The nanobody covered a surface of the bacterial endoribonuclease YoeB made of several strands, the loops around them and a short stretch of helix. Nonpolar side chains lay among acidic and polar ones, and the site extended to the target's C-terminal tail.

Target sequence: MARTLQWDFDAWEDYLYWQSYDKKILKRINQLIKDIIRNPFDGIGKPEPLKKNLAGLWSRRIDDEHRIVYIIESDVIIILSCRGHYN

Starting nanobody: QLQLVESGGGLVQPGGSLRLSCEASGFAVSYNTVYWYRQAPGKQRELVAFISRGASTDYADSVKGRFTISRDNAKNTVYLQMNSLRPEDTAIYYCAKYAKDGSTLEGYWGKGTPVTVSS

The predicted pose of the binder on its target:
Amino acid sequence: MARTLQWDFDAWEDYLYWQSYDKKILKRINQLIKDIIRNPFDGIGKPEPLKKNLAGLWSRRIDDEHRIVYIIESDVIIILSCRGHYN
Amino acid sequence: QLQLVESGGGLVQPGGSLRLSCEASGFAVSYNTVYWYRQAPGKQRELVAFISRGASTDYADSVKGRFTISRDNAKNTVYLQMNSLRPEDTAIYYCAKYAKDGSTLEGYWGKGTPVTVSS
Repeated sequence: MARTLQWDFDAWEDYLYWQSYDKKILKRINQLIKDIIRNPFDGIGKPEPLKKNLAGLWSRRIDDEHRIVYIIESDVIIILSCRGHYN
Repeated sequence: QLQLVESGGGLVQPGGSLRLSCEASGFAVSYNTVYWYRQAPGKQRELVAFISRGASTDYADSVKGRFTISRDNAKNTVYLQMNSLRPEDTAIYYCAKYAKDGSTLEGYWGKGTPVTVSS
């Protein structure tokens, strides 16, 4: 089942930030995205469904501070954020 | 402060049409992705459609060919045109936007507009 990968504009700005600021974090994000495409609901980074105003979204850990947050649908994966956290 | 106000829901017979509106304030719909979700009683909230900054659109498989998302930048409003409505489309429909408040991702939602499809 092939999904397109889409980036929200803010998530793309996060990605570009890491490209300039910390390439180790960028490499981690690349690993996470590759795994999300292969296994959207399971895998590295402790995948978890989000709650409250973010219910329906998923996250994986980049590190202690940062998360990658995404939407999974049958034909698309949308990256919403890859810098910062949530409550 | 970000606000979203949905309108246009109601009672409609199967096969009918409704147009939902999502009026935004505190941000420009032309620069942001706006999402339509729905939640039926006893079910999880599901994504229905979204329209991106570049006016790219996408739809859940269950509504493709029947629903159309669009926007009017001058009115700062996103629309969901729902045609060929079915009883399973019965739900409260919400528009939503995600944005960071500082370093924290937040979801901003309207109060929803109920849609009932019943004979």

All structures and binding outcomes below were estimated by computation, and none was measured. Residues are numbered sequentially along each chain, not by an antibody scheme. Each candidate was made from, and compared with, the best design so far, called the current lead.

## Candidate 1: Thr104Ser

Introducing Thr104Ser gave essentially no shift in predicted binding. In CDR3, threonine had rested against target Tyr86. Serine, one methyl group smaller, instead hydrogen-bonded to target Asn87, as did binder Glu106. The polar gains may have offset the lost packing, and the starting design remained the current lead.

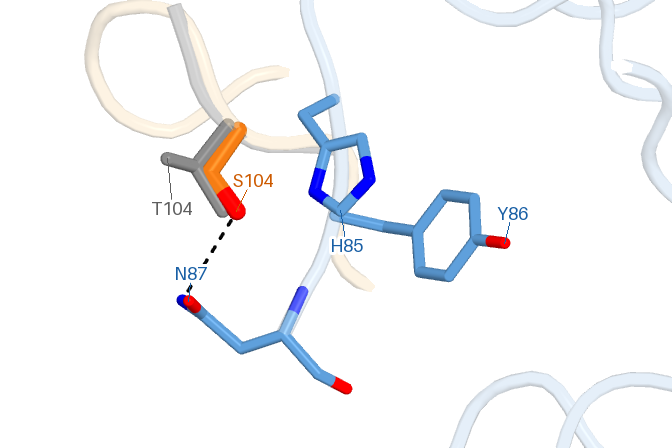
Thr104Ser beside target His85, Tyr86 and Asn87, with the old side chain gray, the new one orange and target residues blue. These views use one predicted model apiece and draw its polar contacts as dashes; only those that persist from model to model count as bonds in the text.

## Candidate 2: Ser103Leu/Thr104Arg

Once Ser103Leu/Thr104Arg was introduced, the modelled interaction stayed about as strong. Binder position 103 exchanged its backbone hydrogen bond with target His85 for packing against target Arg83. The new arginine lay against target Tyr86 and Asn87 and bonded to the latter's backbone. The added contacts brought no net benefit, and the pair was not kept.

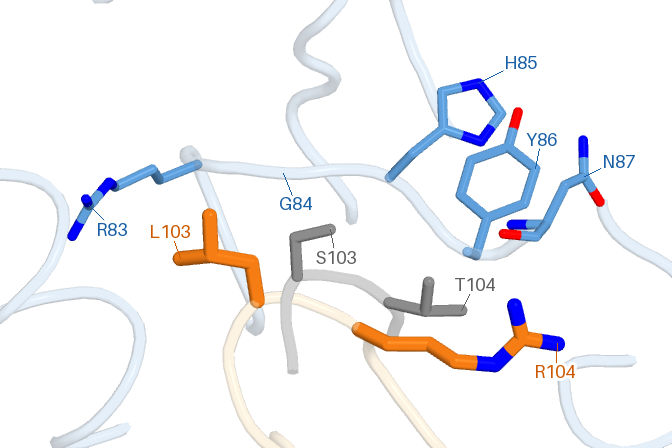
Ser103Leu/Thr104Arg beside the target's tail, from Arg83 to Asn87.

## Candidate 3: Leu105Trp

In the model, Leu105Trp left the nanobody far worse at binding. This CDR3 leucine had nestled against target Leu54, Val69 and Ser81 while its backbone paired with target His85. The variant could not be placed reliably, so its contacts were uncertain, but the bulky indole was plausibly too large for the space.

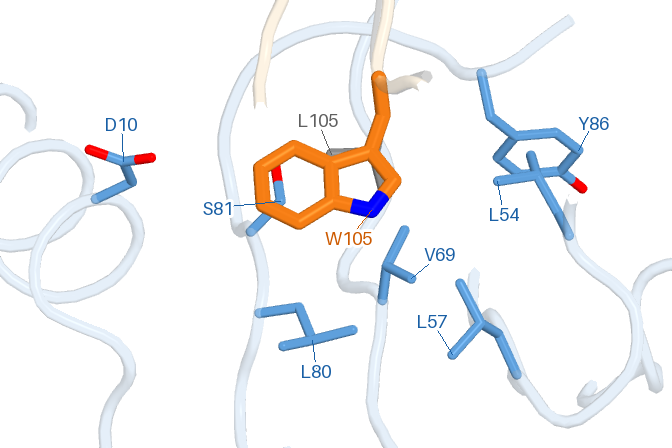
Leu105Trp with nearby target residues, including Leu54, Val69, Leu80 and Ser81.

## Candidate 4: Tyr35Leu/Tyr59Thr

Against the current lead, Tyr35Leu/Tyr59Thr was predicted to bind worse. In CDR1, Tyr35 had packed against target Ile71, which leucine hardly reached. In CDR2, Tyr59 had only grazed target Asp75, and threonine made no lasting contact. The nanobody shifted, gaining some contacts but losing the salt bridge from its Lys64 to target Asp75. Neither swap could be blamed alone.

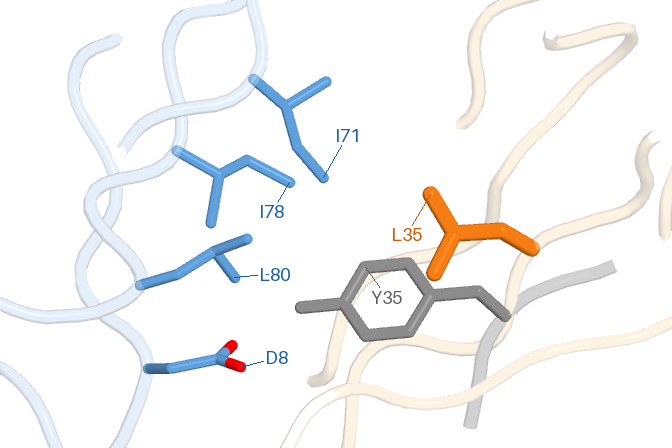
Tyr35Leu with target Asp8, Ile71, Ile78 and Leu80.

## Candidate 5: Ser103Asn/Glu106Ser

Ser103Asn/Glu106Ser amounted to a neutral change in computed binding. Asparagine preserved the backbone bond to target His85, and binder position 106 only brushed the target before and after. Exchanging these polar CDR3 side chains apparently altered little, and the current lead stood.

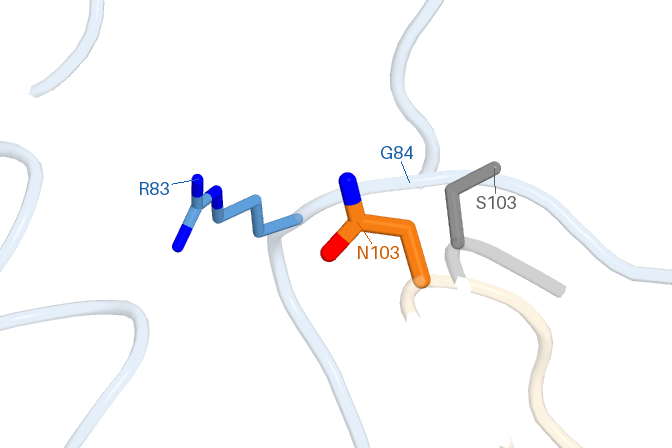
Ser103Asn beside target Arg83 and Gly84.

## Candidate 6: Ser103Leu

For Ser103Leu alone, the predicted verdict was favorable. Leucine packed against target Arg83 and this time retained the backbone bond to target His85. Arginine has a nonpolar stem beneath its charged tip, which can suit a leucine neighbor. In candidate 2, the accompanying Thr104Arg had apparently cancelled this benefit. Ser103Leu was carried forward in the current lead.

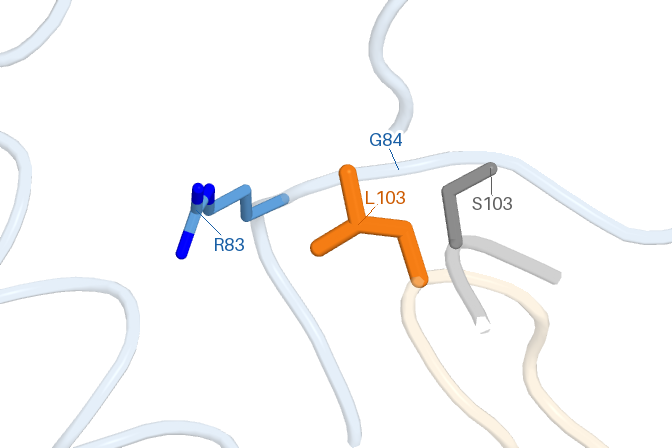
Ser103Leu beside target Arg83 and Gly84.

## Candidate 7: Tyr98Asn

Introducing Tyr98Asn brought a steep decline in predicted binding. The CDR3 tyrosine had covered a hydrophobic cluster formed by target Leu54, Leu57 and Leu80. No trustworthy arrangement of the complex emerged with asparagine, which was probably too short and polar to replace the ring.

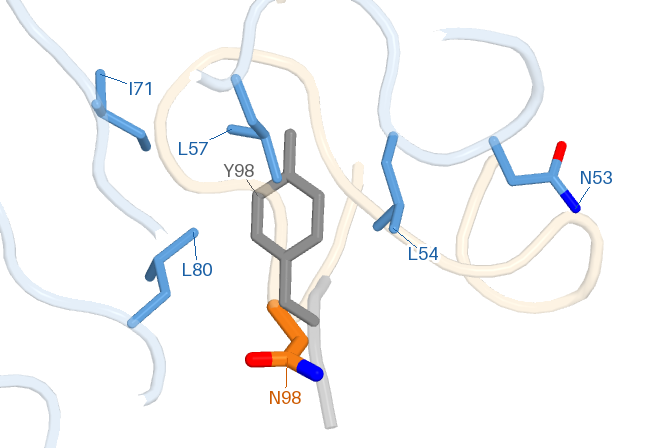
Tyr98Asn, laid onto the earlier design's pose, with target Asn53, Leu54, Leu57, Ile71 and Leu80.

## Candidate 8: Phe50Arg

With Phe50Arg in place, the computed interaction persisted at about the same strength. In CDR2, phenylalanine had contacted target Gln6, Val76 and Ile78. Arginine still leaned on target Ile78 and hydrogen-bonded to target Gln6. The mixed character of this patch may explain why it accepted either residue. The swap was not kept.

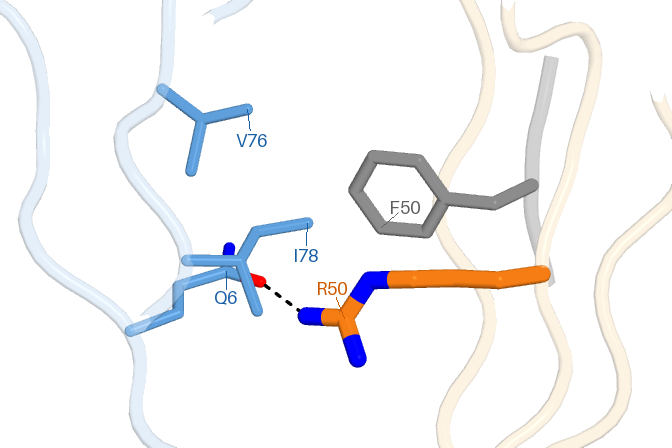
Phe50Arg with target Gln6, Val76 and Ile78.

## Candidate 9: Leu103Glu

In the model, Leu103Glu appeared to make the nanobody a poorer binder. Glutamate kept the backbone bond to target His85 and replaced the packing against target Arg83 with a salt bridge, but it also came close to target Glu65. Repulsion from that acid, together with the lost nonpolar contact, may have outweighed the new ion pair.

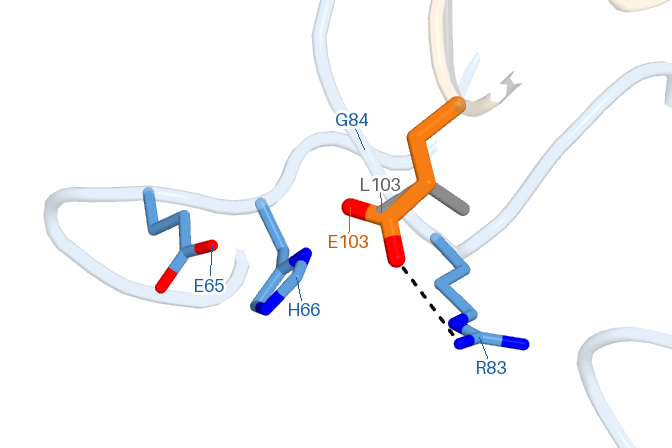
Leu103Glu with target Glu65, His66, Arg83 and Gly84.

## Candidate 10: Leu105Ile

Compared with the current lead, Leu105Ile came out worse in predicted binding. Isoleucine still touched target Leu54 and Val69, but traded target Ser81 for Leu80 and lost the backbone bond to target His85. Binder Tyr98 and Thr104 also lost packing, although CDR2 gained contacts. Branching closer to the backbone may have disturbed how CDR3 sat, even with the side chain's size unchanged.

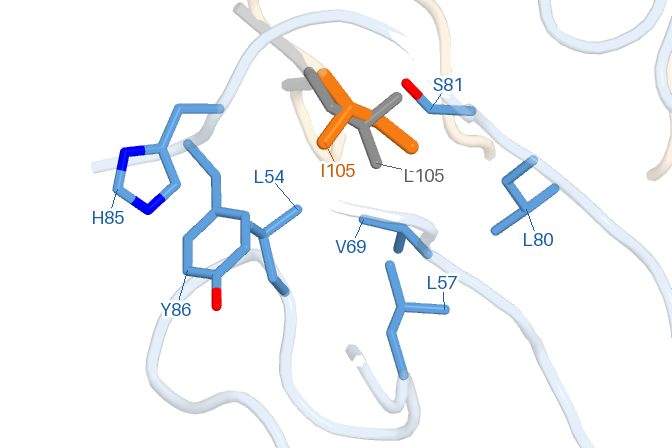
Leu105Ile with target residues including Leu54, Val69, Leu80, Ser81 and His85.

## Candidate 11: Tyr31Thr/Ser52Asn

Tyr31Thr/Ser52Asn amounted to an improvement in computed binding. Position 31 in CDR1 had no consistent target contact with either residue. In CDR2, Ser52 had none either, whereas the longer asparagine hydrogen-bonded to target Gln6. That bond was a plausible source of the gain, but the swaps were never tested separately. Both entered the current lead.

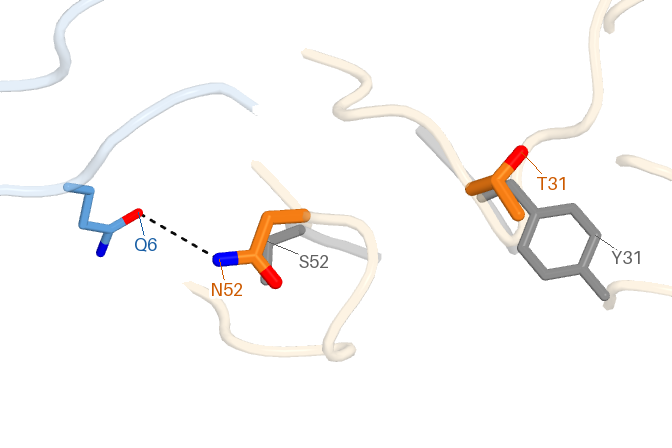
Tyr31Thr/Ser52Asn with target Gln6.

## Candidate 12: Tyr98Phe

For Tyr98Phe, the modelled binding verdict was unfavorable. Phenylalanine stayed against target Leu57 and Leu80 but no longer reached target Leu54. Tyrosine had shown no hydrogen bond to the target, so its hydroxyl may have mattered by extending or positioning the ring. As with asparagine, the result suggested a need to cover the whole leucine cluster.

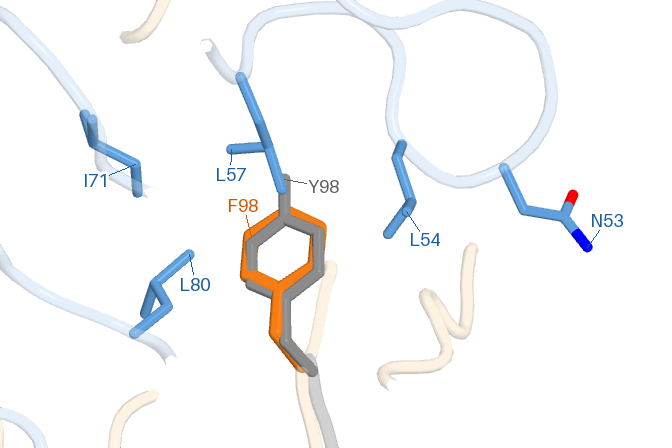
Tyr98Phe with target Asn53, Leu54, Leu57, Ile71 and Leu80.

## Candidate 13: Lys100Tyr/Leu105Tyr

Introducing Lys100Tyr/Leu105Tyr produced a large drop in expected binding. In CDR3, Lys100 had formed a salt bridge with target Asp14 and hydrogen bonds to target Ser81 and the backbone of target Arg83. Of these, tyrosine kept only the last. Binder Tyr105 retained leucine's contacts and added others with target Leu80 and Ser81, while binder Lys64 lost its salt bridge. The missing charge, the extra bulk or both could have been responsible.

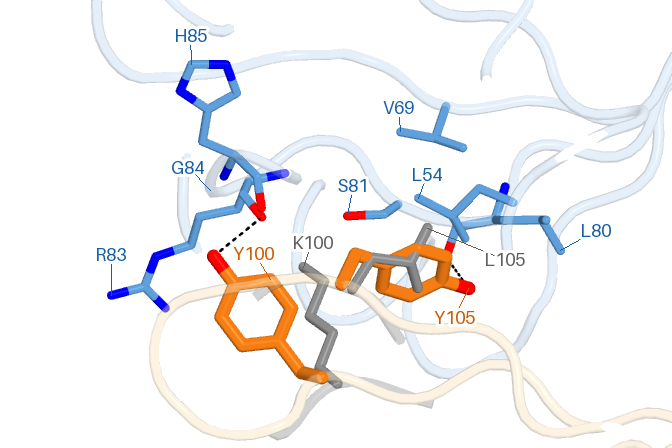
Lys100Tyr/Leu105Tyr with target residues including Leu54, Leu80, Ser81, Arg83 and His85.

## Candidate 14: Gly107His

Once Gly107His was introduced, the predicted interaction weakened sharply. This CDR3 glycine had only skimmed target Asn53 and Leu54. Histidine packed against and hydrogen-bonded to target Asn53, but framework Trp109 lost its own hold on that residue, and binder Leu105 parted from target Leu54. Glycine had probably supplied the room or backbone flexibility that its neighbors needed.

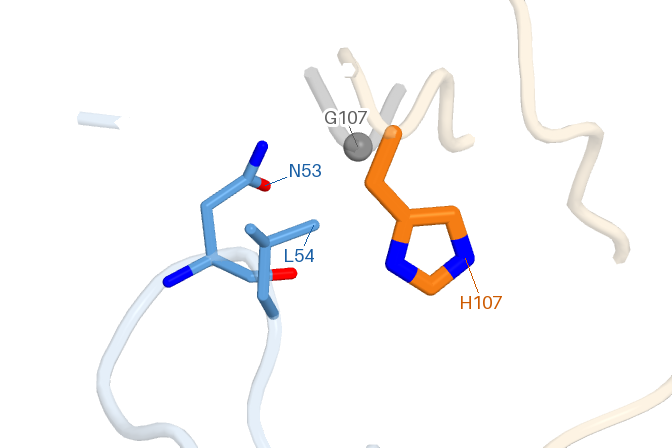
Gly107His beside target Asn53 and Leu54.

## Candidate 15: Asp58Tyr

In the model, Asp58Tyr left the nanobody better at binding. The CDR2 aspartate had sat near target Asp75, bringing two negative charges together. Tyrosine hydrogen-bonded to that same residue and lay against target Glu73, Asp75 and Val76. It likely relieved repulsion and added packing in one step, and it joined the current lead.

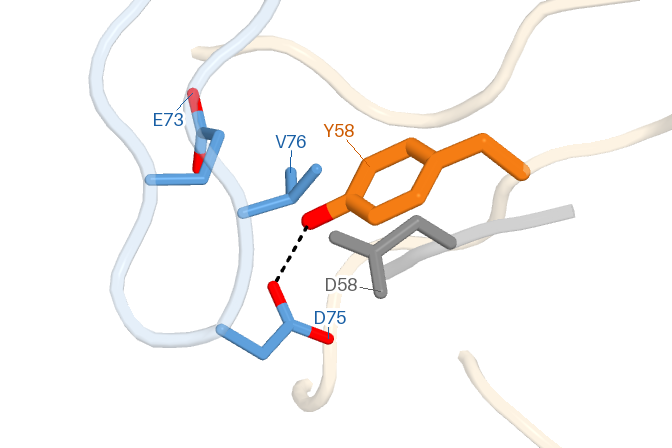
Asp58Tyr with target Glu73, Asp75 and Val76.

## Candidate 16: Lys100Trp

Set against the current lead, Lys100Trp was computed to bind far worse. Tryptophan rested on target Arg83 and Gly84 but gave up the salt bridge to target Asp14 and both of lysine's hydrogen bonds. Binder Tyr58 and Leu103 also lost some packing. Consistent with candidate 13, aromatic surface seemed a poor substitute for a well-placed positive charge, and lysine stayed.

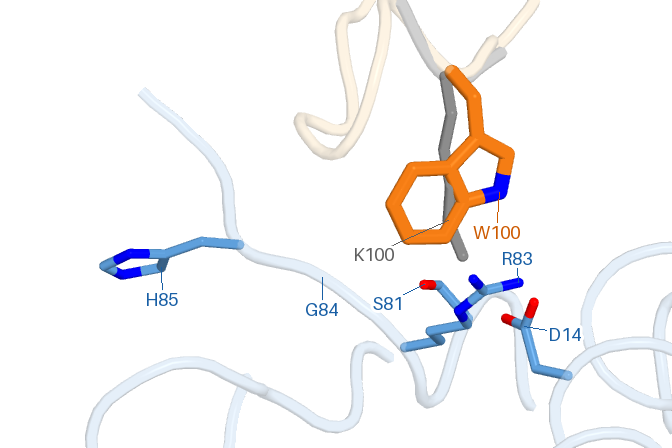
Lys100Trp with target Asp14, Ser81, Arg83, Gly84 and His85.

## What the target favored

The best design overall was candidate 15, carrying Tyr31Thr, Ser52Asn, Asp58Tyr and Ser103Leu. It was predicted to bind far better than the start, with a confidently modelled interface. In that model, binder Asn52 rested against target Phe9 instead of bonding to target Gln6, so its exact role remained uncertain.

Final nanobody: QLQLVESGGGLVQPGGSLRLSCEASGFAVSTNTVYWYRQAPGKQRELVAFINRGASTYYADSVKGRFTISRDNAKNTVYLQMNSLRPEDTAIYYCAKYAKDGLTLEGYWGKGTPVTVSS

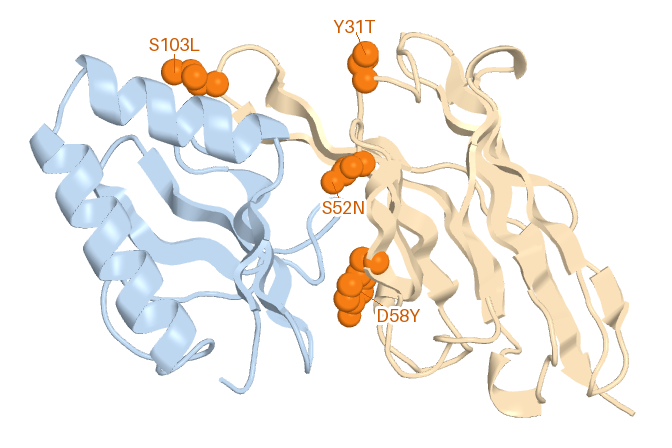
The whole final complex, with the target pale blue, the binder pale orange and side chains that differ from the start as orange spheres.

The predictions placed most of the interface's demands on CDR3. They favored tyrosine at binder position 98 over the target's leucine cluster, lysine at 100 facing target Asp14, and leucine at 105 against target Leu54 and Val69. They also favored leucine at 103 against target Arg83, intact backbone bonds to target His85, and glycine at 107, which appeared to let binder Trp109 reach target Asn53. In CDR2, tyrosine at 58 suited the target's acidic loop, and position 50 accepted phenylalanine or arginine. Binder Thr31 and Asn52 were supported only as a pair, as was keeping Tyr35 and Tyr59.

The same predictions argued against acidic side chains at binder positions 58 and 103, where target acids lay nearby. They also disfavored trimming Tyr98, replacing Lys100 with an aromatic ring, reshaping or enlarging Leu105, and adding bulk at Gly107. On this surface, new contacts were favored mainly when they left the existing CDR3 fit intact.